Side-chain swaps in a minibinder against an anti-sigma factor antagonist

The target is the anti-sigma factor antagonist from a Bacillota bacterium.

Target sequence: MDIAIRRKRNALIVSLDGELDLATAAEVKERVDAALAANAKVNHLIWDLEKVGFIDSSGLAVLLGRYKEIQARSGKVIALRALEPVRRVLTMAGMERIMQFADTEEQALAQIGGKR

Starting binder: SSIIAELDAQIAELEAEFLPVLAANAPIVFEVGELSDQLAEAEGSGDGGAARRLRAQIAKLEKEDAPVKKRLKALLQGMADLDEQKAEVRRLEQ

Predicted starting complex, target first:
Amino acid sequence: MDIAIRRKRNALIVSLDGELDLATAAEVKERVDAALAANAKVNHLIWDLEKVGFIDSSGLAVLLGRYKEIQARSGKVIALRALEPVRRVLTMAGMERIMQFADTEEQALAQIGGKR
Amino acid sequence: SSIIAELDAQIAELEAEFLPVLAANAPIVFEVGELSDQLAEAEGSGDGGAARRLRAQIAKLEKEDAPVKKRLKALLQGMADLDEQKAEVRRLEQ
Repeated sequence: MDIAIRRKRNALIVSLDGELDLATAAEVKERVDAALAANAKVNHLIWDLEKVGFIDSSGLAVLLGRYKEIQARSGKVIALRALEPVRRVLTMAGMERIMQFADTEEQALAQIGGKR
Repeated sequence: SSIIAELDAQIAELEAEFLPVLAANAPIVFEVGELSDQLAEAEGSGDGGAARRLRAQIAKLEKEDAPVKKRLKALLQGMADLDEQKAEVRRLEQ
């Protein structure tokens, strides 16, 4: 699993390449938690999922746990470029209740930028 | 169209099979999460023996999860095949 983390304005953008599952979830959690801890001024989280080919309950738990942290910061969570089959898994798991979907980075930033 | 409705019904059947299989993951996800927290602590304290043992325990659970992952992937592939059929029908209806 390749993990790239960058910051743009008050959002953390996490790009994942691979499968988000039992084997990879702990590293993603640790890297994102460290980045959020190092960036107290970040309020929002953008998951760039374009290169994620599979997600299971382990991956959903990672997304949910980071959502709880972002909610504590009064921010939003965006799923950027969630393609099939990942988009379907997220929908079936009801994740649209806690995150928004975007097809481009500009759309994702617009969704967080309208109030901040 | 009635063809799109039939494909949607077949997708719904695969989704209904998918959700229980996904939920069956939850106990092993919790256990691996607990072991991963312990591993991070062992690595932070330099306890190489504990870290090695915890990594082995996690690897064993990942191996035990492999059939569930295989089933989830098969169901998702079935849904993807039906999605492709829907896309083709929509192109032809335009």

All structures and binding changes here are computed by a model, not measured.

1. The first mutant combines L19E and K69P. Binder Leu19 rests against target Met92, while binder Lys69 forms salt bridges with target Glu19 and Asp21 and lies against Phe54. The mutant scores far below the starting binder, which remains the working design. No reliable complex is predicted. Proline removes the positive charge and probably disrupts the second helix, though the swap at 19 may contribute.

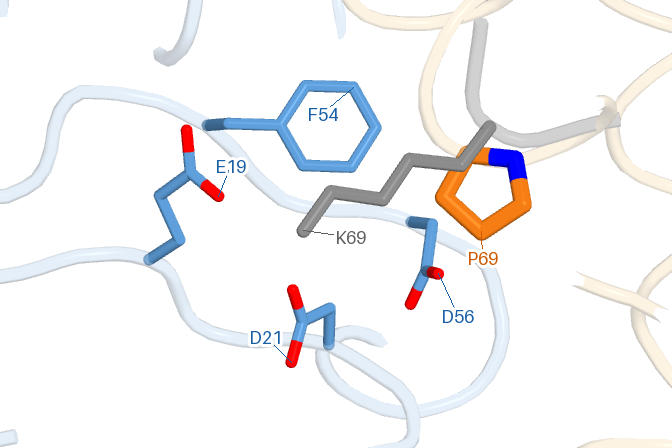
K69P laid onto the earlier design's pose, with the old side chain gray, the new one orange, and target Glu19, Asp21, Phe54 and Asp56 blue. The close-ups each come from a single predicted structure, whose polar contacts are dashed; the text follows the consensus of the predictions, so the two can differ.

2. L19M changes the leucine beside target Met92, and E62K reverses the charge of a glutamate touching target Leu22 and Ala23. Predicted binding is essentially unchanged, and neither swap is kept. Methionine preserves the Met92 contact, while lysine touches Leu22 but loses Ala23.

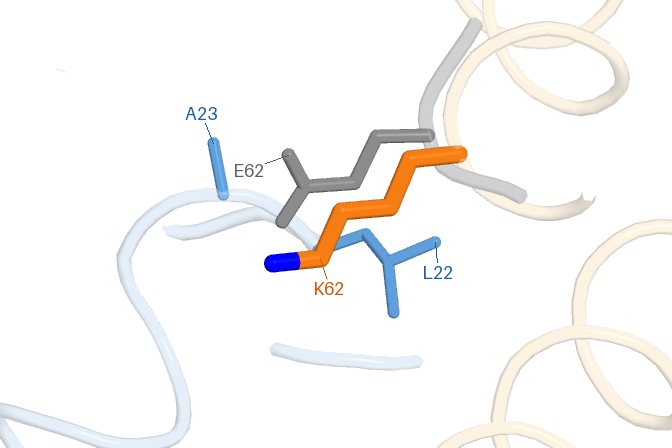
E62K beside target Leu22 and Ala23.

3. L61F and L76F enlarge two leucines in the second helix. Leu61 grazes target Leu22, and Leu76 sits against target Phe54, Pro85 and Val89. The mutant scores level with the working design and is set aside. Phe61 remains peripheral, while Phe76 also reaches target Gly53 and Val86. Losses elsewhere, including binder Leu19 against target Met92, may offset the wider coverage.

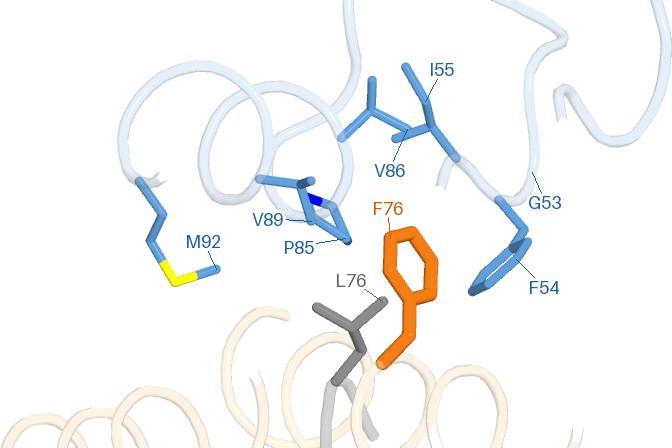
L76F among target Gly53, Phe54, Pro85, Val86 and Val89.

4. F18Y adds a hydroxyl to the ring lying on target Val89 and Met92, and S36L replaces a serine just within reach of target Ala26. The pair is predicted to impair binding and is dropped. Tyr18 keeps the ring contacts and adds a hydrogen bond to the backbone of target Ile55, while Leu36 stays marginal. These contacts do not explain the decline.

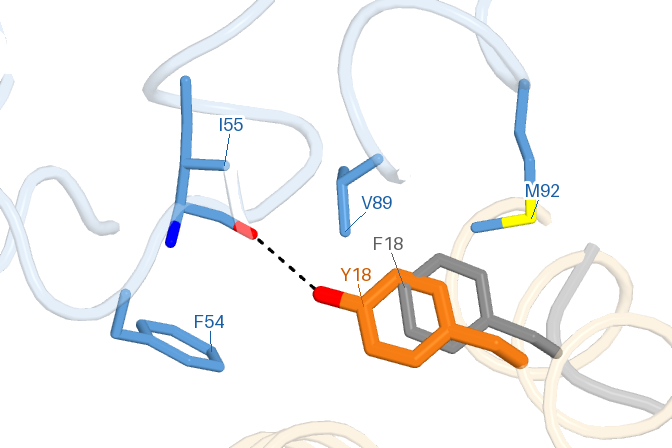
F18Y near target Phe54, Ile55, Val89 and Met92.

5. L19S and L22S shorten two leucines in the first helix. Leu19 touches target Met92; binder Leu22 covers target Asp56 and Ser57 and hydrogen-bonds to Ser57 through its backbone. This mutant scores below the working design, which stands. Ser19 has no lasting contact and Ser22 only brushes Ser57, suggesting that serine is too small to fill one or both sites.

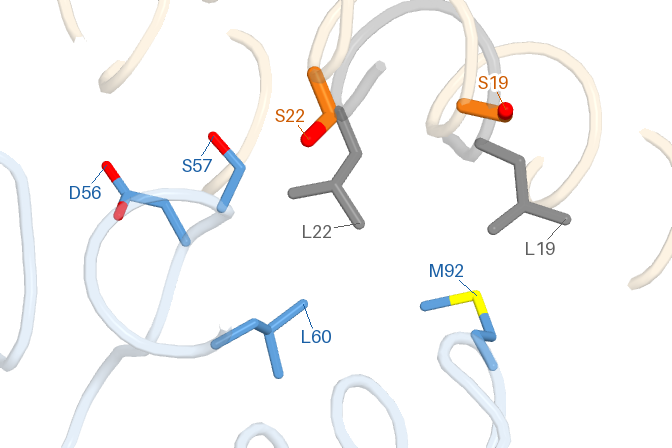
L22S and L19S with target Asp56, Ser57, Leu60 and Met92.

6. E15D shortens a glutamate that forms a salt bridge with target Arg88 and touches Met92. It comes with L22I, at the leucine over target Asp56 and Ser57. Predicted binding is severely impaired, and both are discarded. The model cannot place the binder with confidence. Aspartate has less reach, isoleucine branches close to the backbone, and both favor helices less than the residues they replace, so either could be responsible.

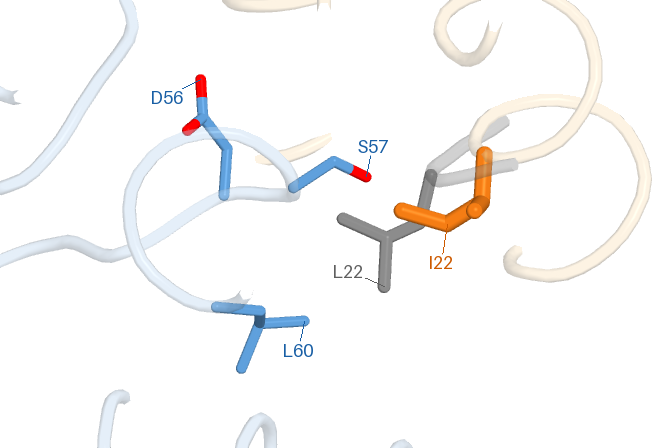
L22I laid onto the earlier design's pose, near target Asp56, Ser57 and Leu60.

7. L19M returns at the contact with target Met92, now with E41A, at a glutamate that makes no lasting target contact. The mutant scores above the working design and takes its place. Met19 still touches Met92, and Ala41 stays clear of the target. Flexible methionine may fit slightly differently, or alanine may steady the helix; the contacts do not distinguish these possibilities.

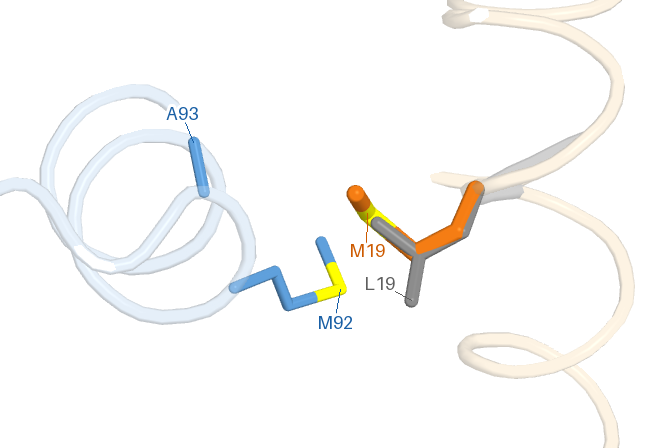
L19M beside target Met92 and Ala93.

8. E15D and F18L shrink neighbors on the first helix, where Glu15 engages target Arg88 and Met92, and Phe18 covers target Val89 and Met92. The result scores far below the working design and is not kept. Asp15 hardly reaches Arg88, Leu18 loses Val89, and binder Met79 slips off Met92. Together, the shorter side chains probably leave this target helix poorly covered.

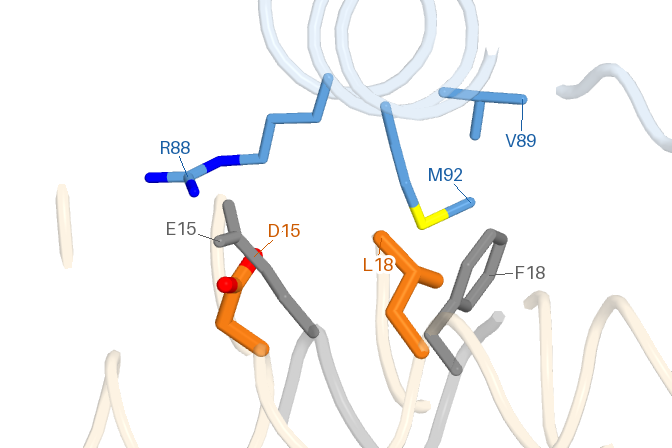
F18L and E15D facing target Arg88, Val89 and Met92.

9. V89I and Q94S alter the binder's C-terminal end, where neither original residue holds a target contact. There is no appreciable change in predicted binding, so the working design stays. The replacements also lie away from the target, which probably explains their lack of effect.

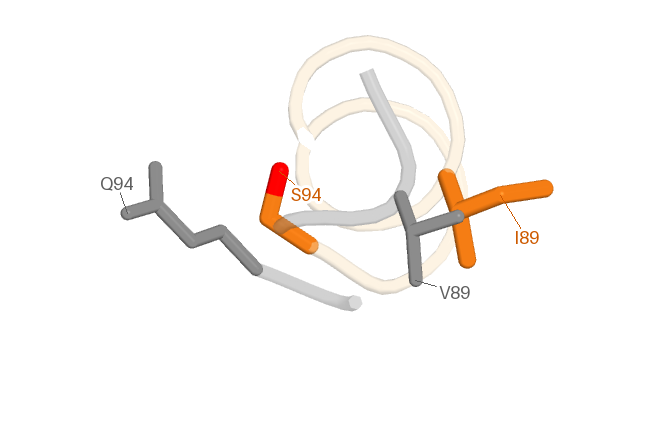
V89I and Q94S, with no target residue near enough to draw.

10. The next mutant carries E34D, E62F and L72M. Glu34 has no steady partner on the target, Glu62 touches target Leu22 and Ala23, and Leu72 meets target Phe54. It scores about even with the working design and is not adopted. Asp34 stays out of contact, Phe62 keeps both partners, and Met72 adds target Asp56. Binder Asn25 gains a hydrogen bond to Asp56, but nearby contacts with target Ser57 are lost, perhaps cancelling the gain.

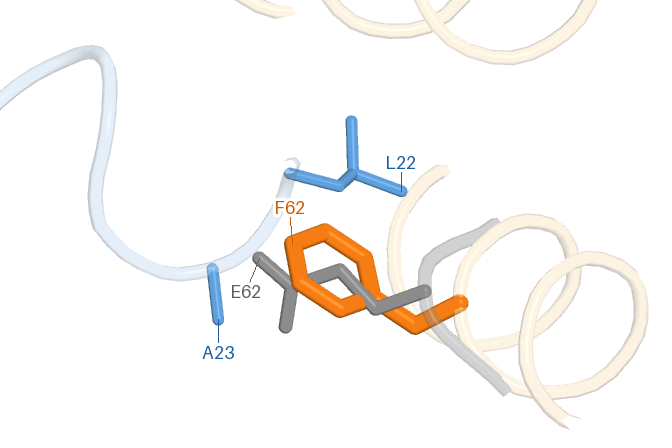
E62F next to target Leu22 and Ala23.

11. E62F is now combined with P20K and M79I. Glu62 lies against target Leu22 and Ala23, Pro20 is off the interface, and Met79 touches target Arg88 and Met92 in the starting complex. The combination is predicted to improve binding and becomes the working design. Phe62 puts a nonpolar ring against nonpolar partners, Ile79 touches only Arg88, and Lys20 makes no steady contact. Removing a proline may help the first helix. Since Phe62 brought no net gain in mutant 10, it cannot be credited alone.

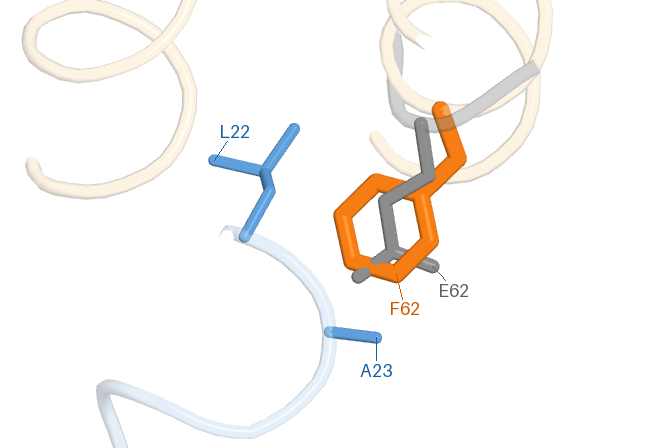
E62F against target Leu22 and Ala23.

12. Q10R changes a glutamine outside the interface, and L72M changes the leucine on target Phe54. Predicted binding holds steady, and neither swap is carried forward. Arg10 finds no partner. Met72 again reaches target Asp56, and binder Asn25 gains contact with Asp56 and a hydrogen bond to the backbone of target Ser57, without evident benefit.

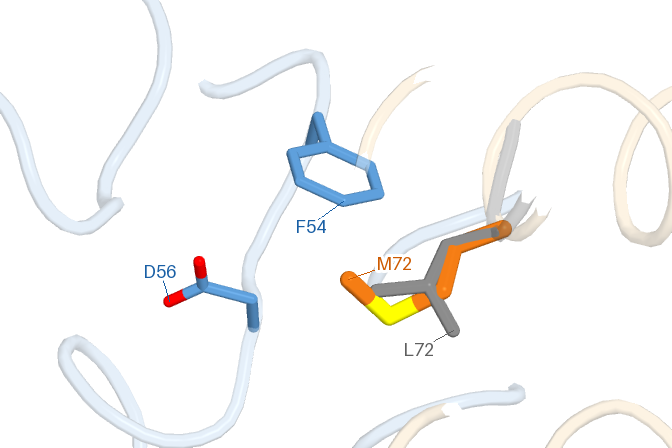
L72M with target Phe54 and Asp56.

13. F18W, V29L and L76F all add bulk. Phe18 lies on target Val89 and Met92, Val29 on target Ser57 and Ser58, and Leu76 on target Phe54, Pro85 and Val89. The mutant falls far below the working design in score and is discarded. Trp18 keeps its partners, but Leu29 loses Ser58, Phe76 loses Pro85, and binder Met19 leaves Met92. Phe76 was tolerated in mutant 3, so crowding from the other swaps, or from the combination, is plausible.

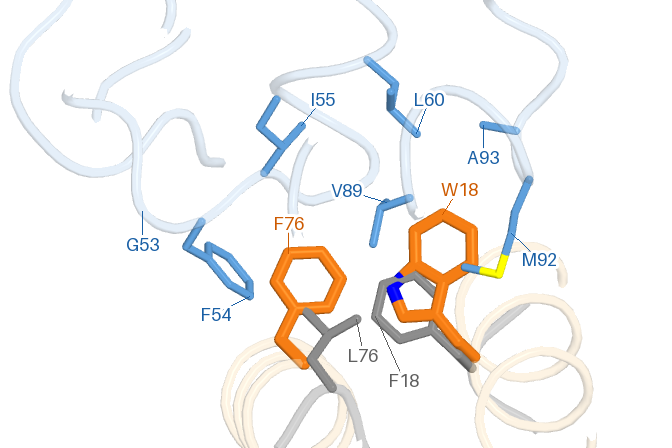
L76F and F18W around target Phe54, Ile55, Val89 and Met92.

14. I28G removes a side chain that skims target Leu22, while L72F enlarges the leucine against target Phe54. The pair is predicted to impair binding greatly, and the working design stands. Gly28 loses contact, and Phe72 touches both Phe54 and target Asp56. Glycine may destabilize the helix, or the rigid ring may fit poorly where methionine can adapt.

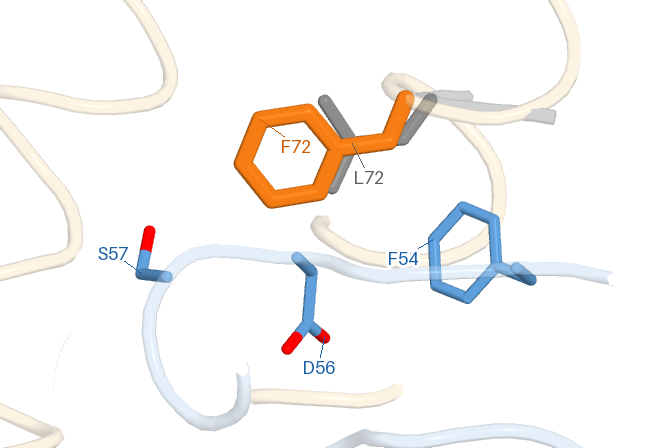
L72F near target Phe54, Asp56 and Ser57.

15. E15I, L76I and I79T introduce side chains that branch near the backbone. Glu15 pairs with target Arg88 and touches Met92, Leu76 contacts target Phe54, Pro85 and Val89, and Ile79 meets Arg88. The mutant scores on a par with the working design and is set aside. Ile15 touches both former partners without a salt bridge, Ile76 loses Val89, and Thr79 only grazes Pro85 and Arg88. Reach and packing may therefore matter more than charge at position 15.

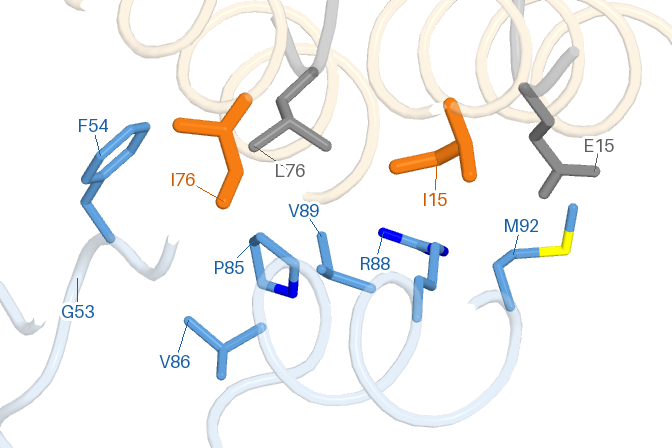
L76I and E15I with target Phe54, Pro85, Arg88, Val89 and Met92.

16. E15D accompanies K69Y and I79W. Glu15 and Ile79 both meet target Arg88, while Lys69 bridges target Glu19 and Asp21 beside Phe54. This mutant scores far below the working design and is dropped. No dependable binding arrangement emerges. Tyrosine cannot replace the lysine's charge, tryptophan may crowd Arg88, and Asp15 again appears in a large decline, but their effects cannot be separated.

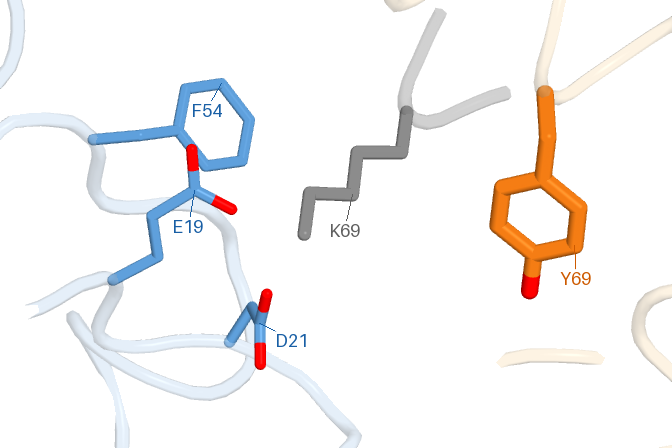
K69Y laid onto the earlier design's pose, near target Glu19, Asp21 and Phe54.

17. F18Y, at the ring on target Val89 and Met92, is paired with L22M, at the leucine over target Asp56 and Ser57. Predicted binding is about the same, and neither is retained. Tyr18 again hydrogen-bonds to the backbone of target Ile55, and Met22 extends to target Leu60. Tyrosine thus seems tolerable here, so the decline in mutant 4 may reflect S36L or the different background.

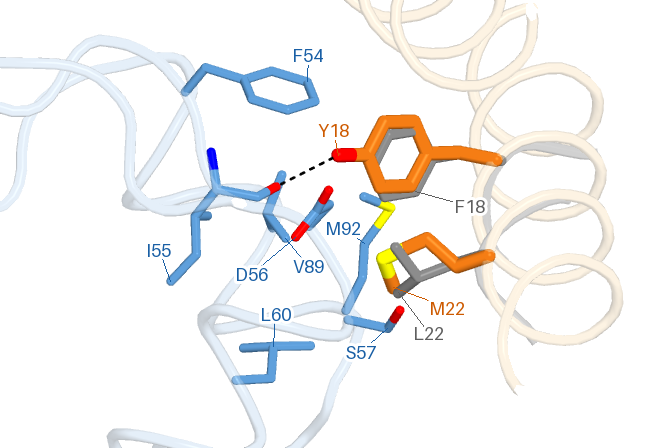
L22M and F18Y with target Ile55, Asp56, Ser57, Leu60, Val89 and Met92.

18. L22E puts a charge in place of the leucine over target Asp56 and Ser57, and L61A trims a leucine at the fringe of target Leu22. The mutant scores much like the working design, which is kept. Glu22 preserves the packing and hydrogen-bonds to Ser57, including its backbone; Ala61 stays marginal. Position 22 apparently accepts a polar side chain if it is long enough.

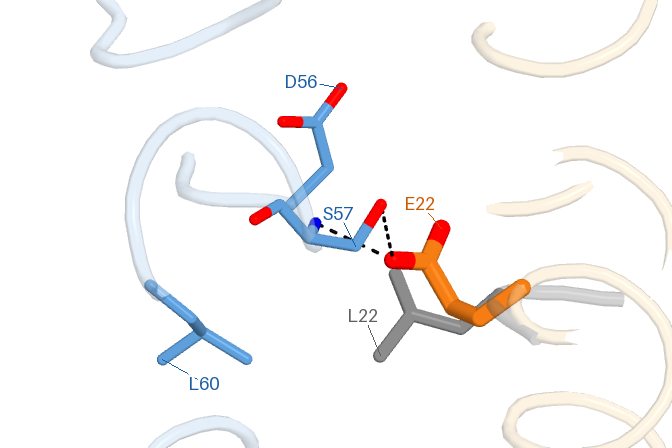
L22E beside target Asp56, Ser57 and Leu60.

19. P27T replaces a first-helix proline with no steady target contact, and L72M changes the leucine on target Phe54. The pair is predicted to improve binding and becomes the working design. Thr27 remains off the interface, and Met72 keeps Phe54. Binder Asn25 now lies against target Asp56 and hydrogen-bonds to it and to the backbone of Ser57. Similar Asn25 contacts accompanied L72M before without a gain, so relief of proline strain may contribute, alone or together with the methionine.

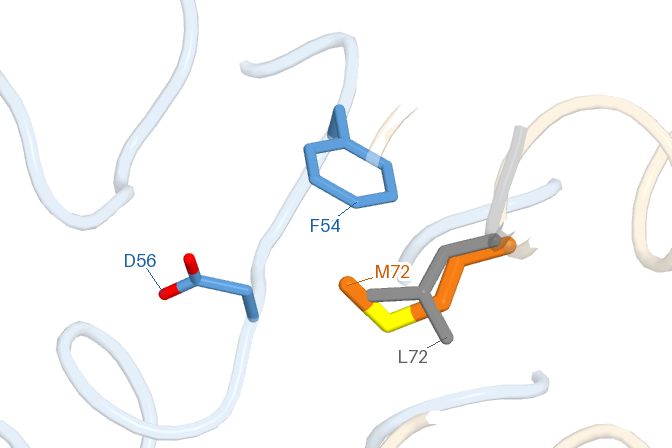
L72M alongside target Phe54 and Asp56.

Mutant 19 is the best design overall. It carries L19M, P20K, P27T, E41A, E62F, L72M and M79I, scores far above the starting binder, and has a confidently predicted interface.

Final binder: SSIIAELDAQIAELEAEFMKVLAANATIVFEVGELSDQLAAAEGSGDGGAARRLRAQIAKLFKEDAPVKKRMKALLQGIADLDEQKAEVRRLEQ

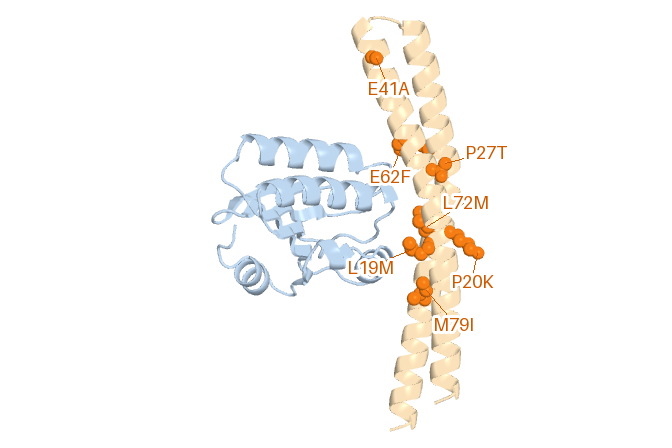
The whole final complex, with the target pale blue, the binder pale orange, and side chains that differ from the start as orange spheres.

The predictions favor a binder that covers the target's nonpolar patches with moderately sized side chains. Target Val89 and Met92 suit phenylalanine at binder position 18, with methionine at 19 against Met92. Target Phe54 is covered by binder Met72 and Leu76, the latter also reaching Pro85 and Val89. Target Leu22 takes binder Val29, Val32 and Phe62.

Around these patches, the favored design has lysine at 69 for target Glu19 and Asp21, and at 73 for Glu19. Binder Glu15 and Asp83 pair with target Arg88, beside Ile79, although isoleucine is tolerated at 15. Target Asp56 and Ser57 suit leucine, methionine or glutamate at binder position 22, with Asn25 supplying hydrogen bonds. Binder positions 73, 83 and 25 were never varied, so their roles rest on the modelled contacts.

The predictions argue against aspartate at 15, loss of Lys69, serines at both 19 and 22, simultaneous enlargement at 18, 29 and 76, and Gly28 together with Phe72. They favor designs without the prolines at 20 and 27. Because every mutant combines swaps, these preferences are firmer for the combinations than for any single residue.